Engineer: The target is a bacterial DUF3224 domain-containing protein: MEASKGTWGGEHIGLEVTEAGGRVEYDCAHGTIDQTIRTDAGGGFRLRGTHVRERGGPVRKGEPEERHPAVYEGRIEGDTMTLTVRESDTGQPVGTFALTFGRQPRVMKCR

The starting binder is an antibody Fv: VH: DVQLQESGPSLVKPSQTLSLTCSVTGDSIPNPDWSWIRKFPGNRLEYMGYVNFSGSAFYNPSLKSRISITRDTSKNQYYLDLNSVTTEDTATYYCANGFLPYWGQGTLVTVSA VL: DIVLTQSPATLSVTPGNSVSLSCRASQSVGKYLHWYQQKSHESPRLLIKAASTRVSGIPSRFSGSGSGTDFTLSINSVETEDFGMYFCQQDLGINFTFGGGTKLEIK

The two are predicted to dock like this:
């Protein structure tokens, strides 16, 4: 079963689901889900992508983005999603988020 | 360093529930996934499932109707319940950190009448 | 399930020589393949994560390569403490799987 395409919103997070995966926005980060969001019979998923930590303030010329491989885990029940995100190279948790299909994201970018 | 120790019965009768505990100790306890893996006679390893840092569990589909992985974060303990066991469930059971440099010592569980 | 096929099943080597261990996946796992060592009476130890990234504290004689379906663990100048079982494992999705293992033994 594929996740509904379009906007999923929550506190401090927005997810735009596409046929190829998704784009994720946070207050101080962004990321991608690089696989189609398909769930198992229980609504669970575990997918690969990226997580990019953003710096506050202006971006200086020549400074690389802090990009990490990431794991996106969760469960979809109806129009709701629980999403857990971590960097797979460092093991650092990004967070656990609740999203609703069609809800406007509540994100305040740090820049 | 993180240390993991499995505990529970070494002998379980067929049709019963196998219940194991993983106790986690150390100066720096990571906040990631906690997994259960088993090794059958003949050196075959099987990943059973895990509970992630938010408390959600994910299971091997071959075990889905029989397995439960839960946690008590106040005790730093992680639990495996495997229902309706048969002699084919005889194995050495390991708990492991989701970052996977940390495994327990393993505990042999024999399922026998 | 993604089946991981390891070959050879047993590999006999004289200490000081180099070896390569093979792991083949039934479908692409990208780079999400990991290598473990298990010595007698010990728990598995992670050596290589994500096909080629050596875990901190693992000797440089261990290296990994490959992506997709074909993966290799190389041990340059095998030492006596290297004998034991070696397993590959994939974690692309929810259903993680292990290979059948390769036994590395003294010739």
């Amino acid at each position: 079963m594929e996740a509904s395409k379009g906007t999923w919103g929550g506190e401090h997070i927005g997810l735009e689901v596409t046929e190829a995966g998704g784009r994720v926005e946070y207050d101080c980060a962004h990321g991608t889900i690089d696989q189609t969001i398909r769930t198992d019979a229980g609504g669970g998923f575990r997918l690969r992508g990226t997580h990019v930590r953003e710096r506050g303030g202006p971006v200086r010329k020549g400074e690389p983005e802090e990009r990490h491989p990431a794991v996106y885990e969760g469960r979809i029940e109806g129009d709701t999603m629980t999403l857990t995100v971590r960097e797979s190279d460092t093991g650092q948790p990004v967070g656990t988020f609740a999203l609703t299909f069609g809800r406007q994201p509540r994100v305040m970018k740090c820049r | 360093d993180v240390q993991l120790q499995e505990s529970g019965p070494s002998l379980v009768k067929p049709s019963q529930t196998l219940s194991l505990t993983c106790s986690v100790t150390g100066d720096s306890i990571p906040n990631p996934d906690w997994s259960w893996i088993r090794k059958f006679p003949g050196n075959r390893l099987e990943y059973m499932g895990y509970v992630n840092f938010s408390g959600s569990a994910f299971y091997n589909p071959s075990l889905k109707s029989r397995i439960s992985i839960t946690r008590d974060t106040s005790k730093n303990q992680y639990y495996l319940d495997l229902n309706s066991v048969t002699t084919e469930d005889t194995a050495t059971y390991y708990c492991a950190n989701g970052f996977l440099p940390y495994w327990g010592q393993g505990t042999l569980v024999t399922v026998s009448a | 399930d993604i089946v991981l096929t390891q070959s050879p099943a047993t590999l006999s080597v004289t200490p000081g020589n180099s070896v390569s261990l093979s792991c083949r996946a039934s479908q692409s796992v990208g780079k999400y393949l990991h290598w473990y060592q298990q010595k007698s009476h010990e728990s598995p130890r992670l050596l290589i994560k994500a096909a080629s990234t050596r875990v901190s504290g693992i000797p440089s004689r261990f290296s990994g390569s490959g992506s997709g379906t074909d993966f290799t663990l190389s041990i340059n100048s095998v030492e006596t403490e290297d004998f034991g079982m070696y397993f590959c494992q994939q974690d692309l999705g929810i259903n993680f799987t292990f290979g059948g293992g390769t036994k590395l033994e003294i010739k």

Where do they meet?

Analyst: Mostly on the target's strands. VL faces its Arg46 and Arg48, while VH covers its Glu73, Arg75, Thr84 and Arg86 and reaches Pro93 in a loop. All structures and binding outcomes here are computer predictions, not measurements. Binder residues carry VH or VL, unprefixed residues are the target's, and numbering is sequential along each chain. The parent is the best design so far.

Engineer: Is binding enhanced in the VH Phe58→Asn/VL Tyr32→Arg variant?

Analyst: No, it is predicted to be greatly diminished. In the parent, VH Phe58 rests against Glu73 and VL Tyr32 against Arg48. The variant cannot be placed reliably, so its contacts are unknown. Losing aromatic packing or putting a positive charge beside Arg48 could hurt, but the effects cannot be separated.

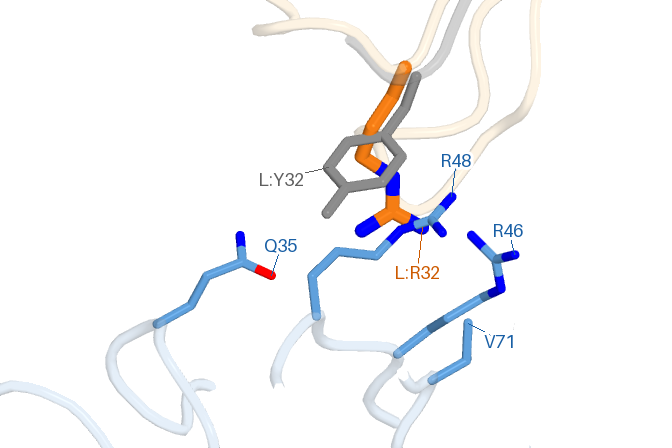
VL Tyr32→Arg is overlaid on the parent's pose near Arg46 and Arg48, with the old side chain gray, the new one orange and target residues blue. Dashes in these pictures mark polar contacts in a single prediction; some don't hold up in repeat predictions, and the text doesn't count them.

Engineer: Give a verdict on VH Phe53→Trp: tighter, looser or the same?

Analyst: Tighter, by prediction, and this becomes the parent. Either ring at this CDR-H2 position lies against Thr84, Arg86, Pro93 and Gly95, but the larger indole probably covers that patch more fully. VH Asn31 also gains a backbone hydrogen bond with Arg86.

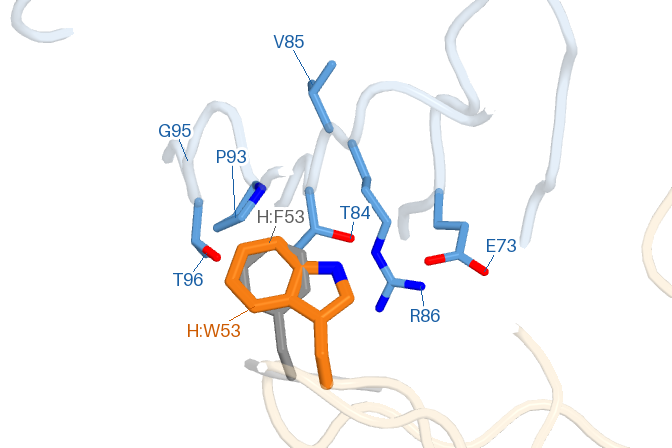
VH Phe53→Trp is shown with Thr84, Arg86, Pro93 and Gly95.

Engineer: Does VH Ser54→Gly strengthen binding?

Analyst: No, modelled binding gets weaker. Serine and glycine both only graze Thr84 and Thr96, so the contacts do not explain the loss. Glycine may make CDR-H2 too flexible.

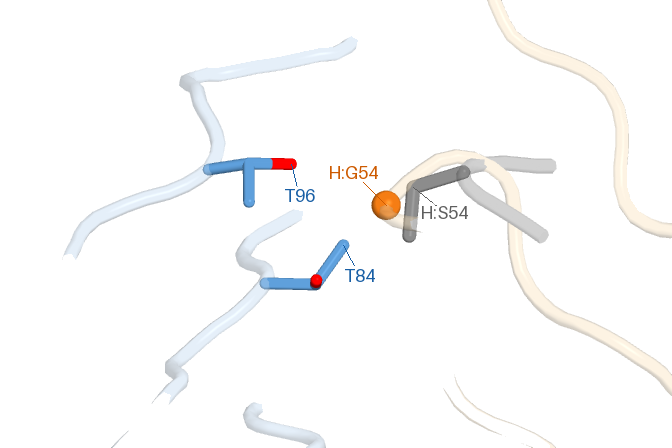
VH Ser54→Gly is shown beside Thr84 and Thr96.

Engineer: Does the antibody bind better with VH Phe99→Tyr?

Analyst: No, it is predicted to bind worse. This CDR-H3 ring trades contact with Gly91 for Arg86, and VH Ser54 settles against Thr96. Neither change clearly explains the result, though the added hydroxyl may be poorly accommodated.

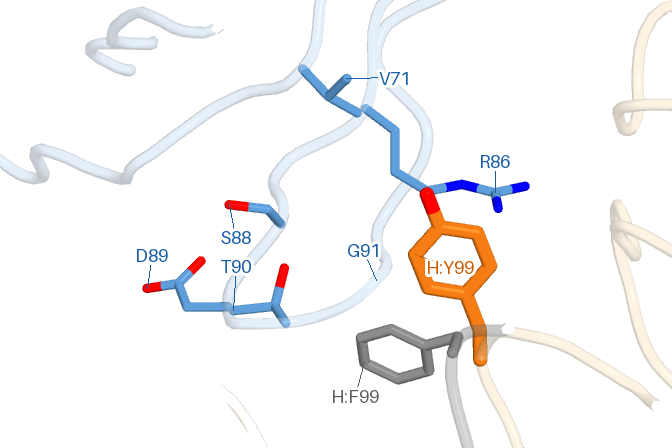
VH Phe99→Tyr is shown near Arg86 and Gly91.

Engineer: Does VH Trp53→Glu improve recognition of the target?

Analyst: No, computed recognition worsens sharply. Glutamate keeps Thr84 but gives up Arg86, Pro93 and Gly95, and VH Asn31 loses its hold on Arg86 and Pro93. No salt bridge to Arg86 appears, suggesting that this patch rewards a broad ring more than an opposite charge.

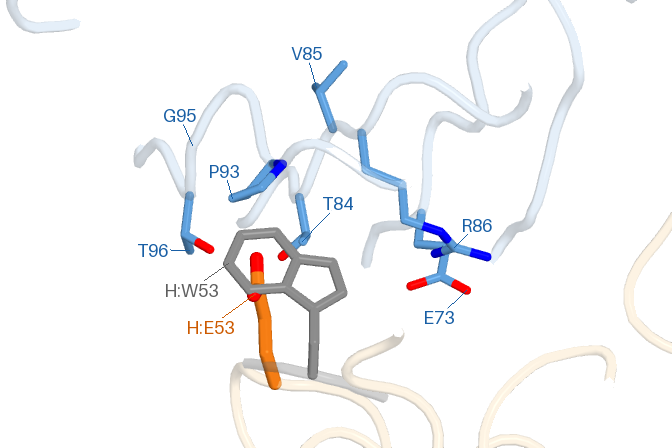
VH Trp53→Glu is shown with Thr84, Arg86, Pro93 and Gly95.

Engineer: Relative to the parent, would VL Gly93→Tyr be expected to raise or lower binding?

Analyst: Lower it, most likely, and by a lot. The parent's CDR-L3 glycine makes a backbone hydrogen bond with Arg46, whereas the variant has no dependable binding geometry. A bulky side chain may block that close approach or strain the loop.

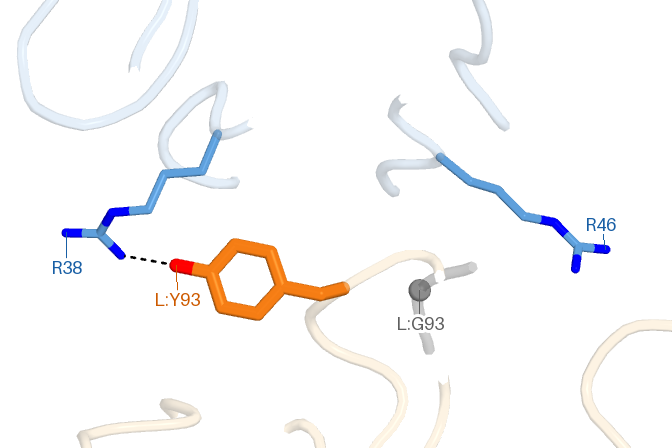
VL Gly93→Tyr is shown near Arg38 and Arg46.

Engineer: Is binding enhanced by VH Ala57→Thr/VL Asp91→Glu?

Analyst: Yes, predicted binding is enhanced, and both substitutions carry forward. VH Thr57 preserves the backbone hydrogen bond with Arg75. VL Glu91 retains the salt bridges and backbone hydrogen bonds with Arg46 and Arg48, and its longer side chain adds packing against Arg46. A like-charge encounter between VH Asp33 and Glu73 also disappears. These changes plausibly help, but neither substitution can be credited alone.

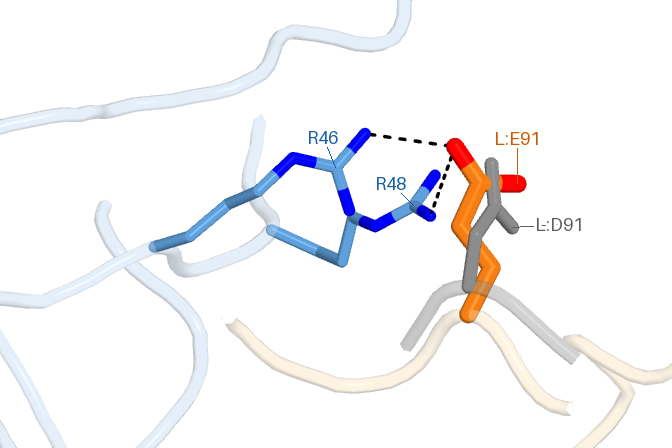
VL Asp91→Glu is shown with Arg46 and Arg48.

Engineer: Tighter, looser or the same with VH Ser56→Leu?

Analyst: Tighter in the prediction, making this the new parent. Serine only skims Thr84, while leucine reaches from CDR-H2 to Gly74 and Thr82, probably burying more of the strand surface. VH Ser54 also gains a hydrogen bond to Thr96.

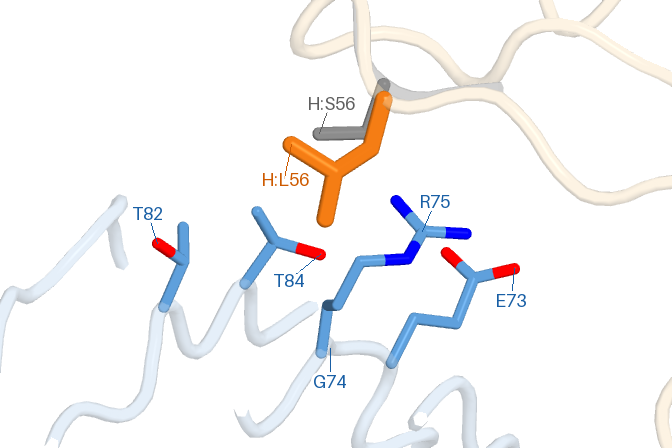
VH Ser56→Leu is shown with Gly74, Thr82 and Thr84.

Engineer: Does VH Tyr50→His strengthen binding?

Analyst: No, computed binding stays about the same, so the parent keeps tyrosine. Histidine maintains the hydrogen bond from CDR-H2 to Glu73 but loses the packing against it. The polar interaction may be what matters most here.

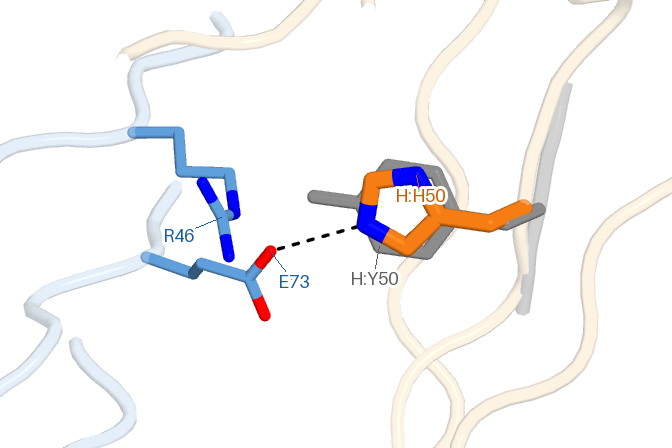
VH Tyr50→His is shown beside Arg46 and Glu73.

Engineer: Does the antibody bind better with VL Ile94→Val?

Analyst: No, it is expected to bind about the same, and isoleucine stays. The shorter CDR-L3 side chain loses Gly44 but still meets Phe45 and Arg46, while VL Leu92 gains a backbone hydrogen bond with Arg48. The Gly44 contact seems dispensable or compensated.

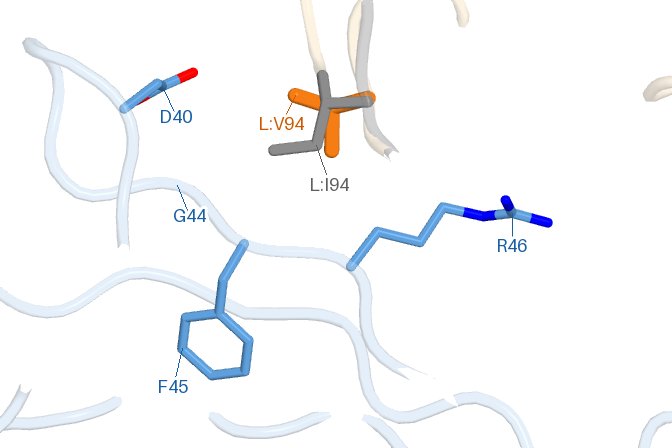
VL Ile94→Val is shown with Gly44, Phe45 and Arg46.

Engineer: Does VH Trp53→Tyr/VL Ile94→His confer improved recognition?

Analyst: No, predicted recognition worsens. VH Tyr53 hydrogen-bonds to the Val85 backbone but loses Gly95, and VL His94 hydrogen-bonds to Asp40 but loses Gly44. The bonds from VH Asn31 to Arg86 and VH Asn52 to Thr84 also go. The new polar contacts apparently fail to repay the losses, though either substitution could be responsible.

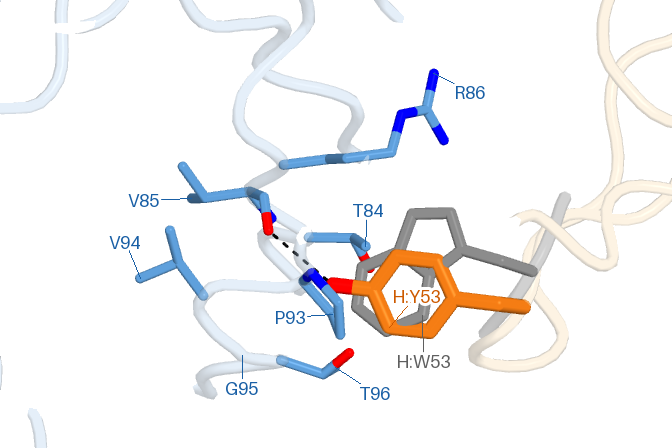
VH Trp53→Tyr is shown with Thr84, Val85, Arg86, Pro93 and Gly95.

Engineer: Would VH Leu56→Ser/VL Phe96→Leu raise or lower binding relative to the parent?

Analyst: It is expected to lower it. VH Ser56 surrenders Gly74 and Thr82, and VL Leu96 lacks the phenylalanine's steady contact with Arg46. Undoing the earlier gain at VH position 56 probably contributes, so the cost of the CDR-L3 substitution is uncertain.

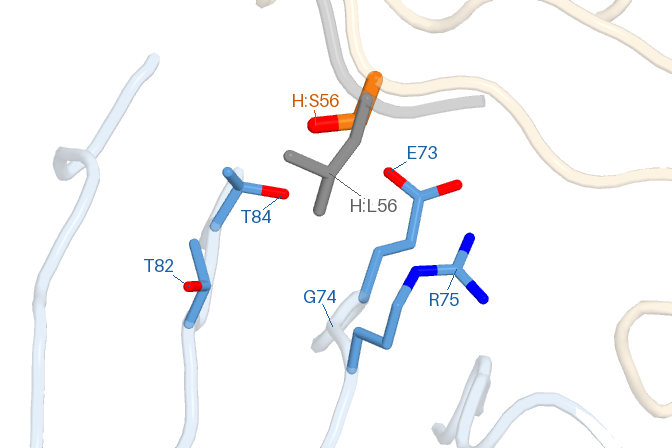
VH Leu56→Ser is shown with Gly74, Thr82 and Thr84.

Engineer: Is binding enhanced in the VH Trp53→Phe/VH Phe58→Tyr variant?

Analyst: No, modelled binding is greatly diminished. VH Phe53 no longer reaches Gly95, and VH Tyr58 makes no lasting contact where phenylalanine lay against Glu73 and Gly74. Its hydroxyl may displace the ring, but this pair alone cannot apportion the loss.

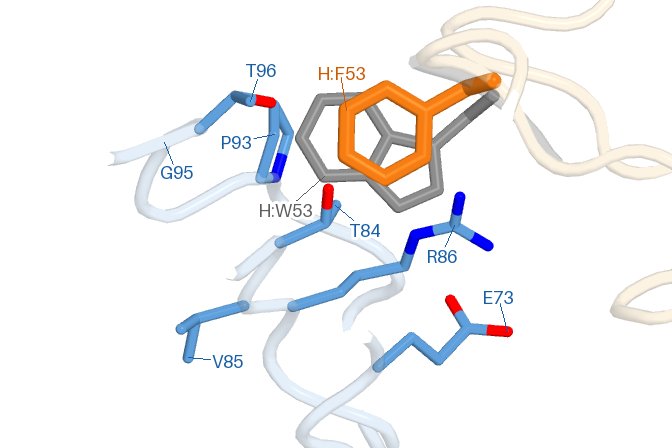
VH Trp53→Phe is shown with Thr84, Arg86, Pro93 and Gly95.

Engineer: What is the verdict on VH Trp53→Phe alone: tighter, looser or the same?

Analyst: Looser, by prediction. The smaller ring keeps Thr84, Arg86 and Pro93 but again misses Gly95, and neighbouring CDR-H2 hydrogen bonds rearrange. The drop is milder than for the pair, suggesting that VH Phe58→Tyr adds its own penalty there.

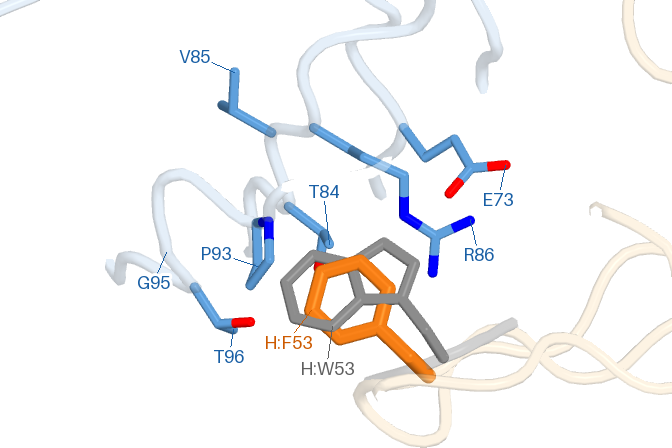
VH Trp53→Phe alone is shown with Thr84, Arg86, Pro93 and Gly95.

Engineer: Does VH Thr57→Lys strengthen binding?

Analyst: No, predicted binding stays about the same, and threonine is retained. Both residues bond to Arg75 through backbone, which probably explains why such different side chains are tolerated.

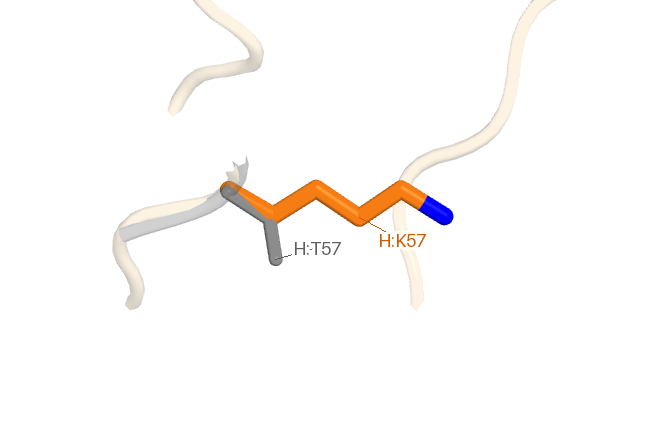
VH Thr57→Lys is shown with no target residue near enough to draw.

Engineer: Does the antibody bind better with VH Asn52→Gln?

Analyst: No, it is predicted to bind far worse. The parent's asparagine links CDR-H2 to Glu73 and Thr84 through hydrogen bonds. Glutamine carries the same amide a carbon farther out, which may spoil that fit, but the variant's placement is too uncertain to tell.

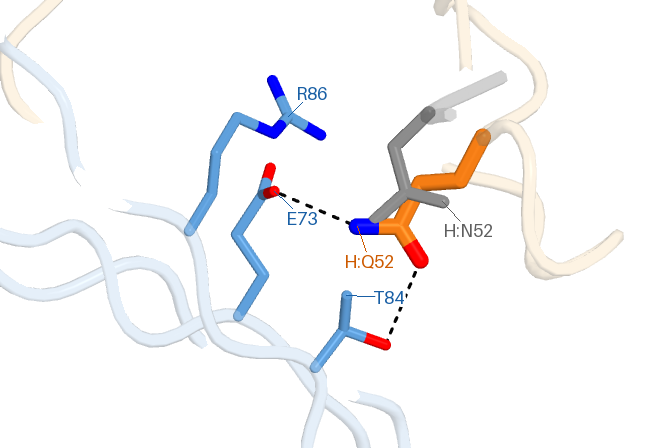
VH Asn52→Gln is shown near Glu73, Thr84 and Arg86.

Engineer: Does VH Ser54→Tyr/VL Gly93→Leu improve recognition?

Analyst: No, computed recognition worsens greatly. VH Tyr54 lies against Thr84 and Thr96 without serine's hydrogen bond, and VL Leu93 loses the backbone bond with Arg46. VH Trp53 and VH Leu56 also shed some packing. The result fits a need for glycine at VL position 93, although the VH substitution may share the blame.

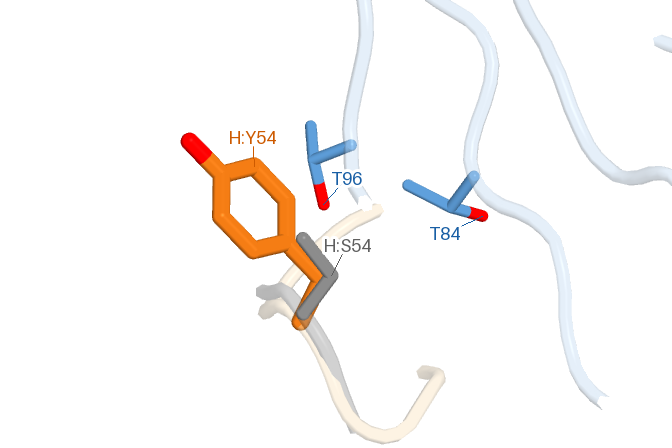
VH Ser54→Tyr is shown beside Thr84 and Thr96.

Engineer: Which design is best overall?

Analyst: The one carrying VH Phe53→Trp/VH Ser56→Leu/VH Ala57→Thr/VL Asp91→Glu. It has a confidently modelled interface and is predicted to bind far better than the start: VH: DVQLQESGPSLVKPSQTLSLTCSVTGDSIPNPDWSWIRKFPGNRLEYMGYVNWSGLTFYNPSLKSRISITRDTSKNQYYLDLNSVTTEDTATYYCANGFLPYWGQGTLVTVSA VL: DIVLTQSPATLSVTPGNSVSLSCRASQSVGKYLHWYQQKSHESPRLLIKAASTRVSGIPSRFSGSGSGTDFTLSINSVETEDFGMYFCQQELGINFTFGGGTKLEIK

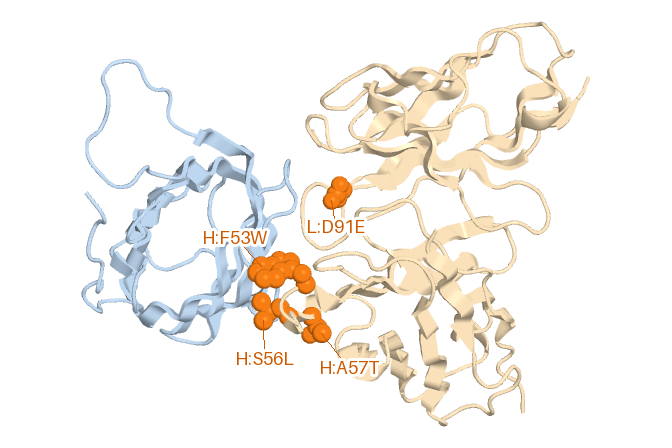
The final complex is shown with the target pale blue, the binder pale orange and side chains that differ from the start as orange spheres.

Engineer: What does this target want from a binder?

Analyst: The predictions favor a CDR-H2 that covers the strands closely. That means tryptophan at VH position 53 across Thr84, Arg86, Pro93 and Gly95, leucine at VH 56 against Gly74 and Thr82, and phenylalanine at VH 58. Around Glu73, they favor the short amide of VH Asn52 and a hydrogen-bonding ring at VH 50. In CDR-L3, they favor an acidic residue at VL 91 paired with Arg46 and Arg48, glycine at VL 93, and isoleucine or valine at VL 94. VH 57 appears tolerant.

They argue against smaller rings or glutamate at VH 53, a longer amide at VH 52, glycine at VH 54, tyrosine at VH 58 or VH 99, and bulk at VL 93. The rings of VL Tyr32 and VL Phe96 against the target's arginines seem worth keeping, though that evidence comes only from paired substitutions.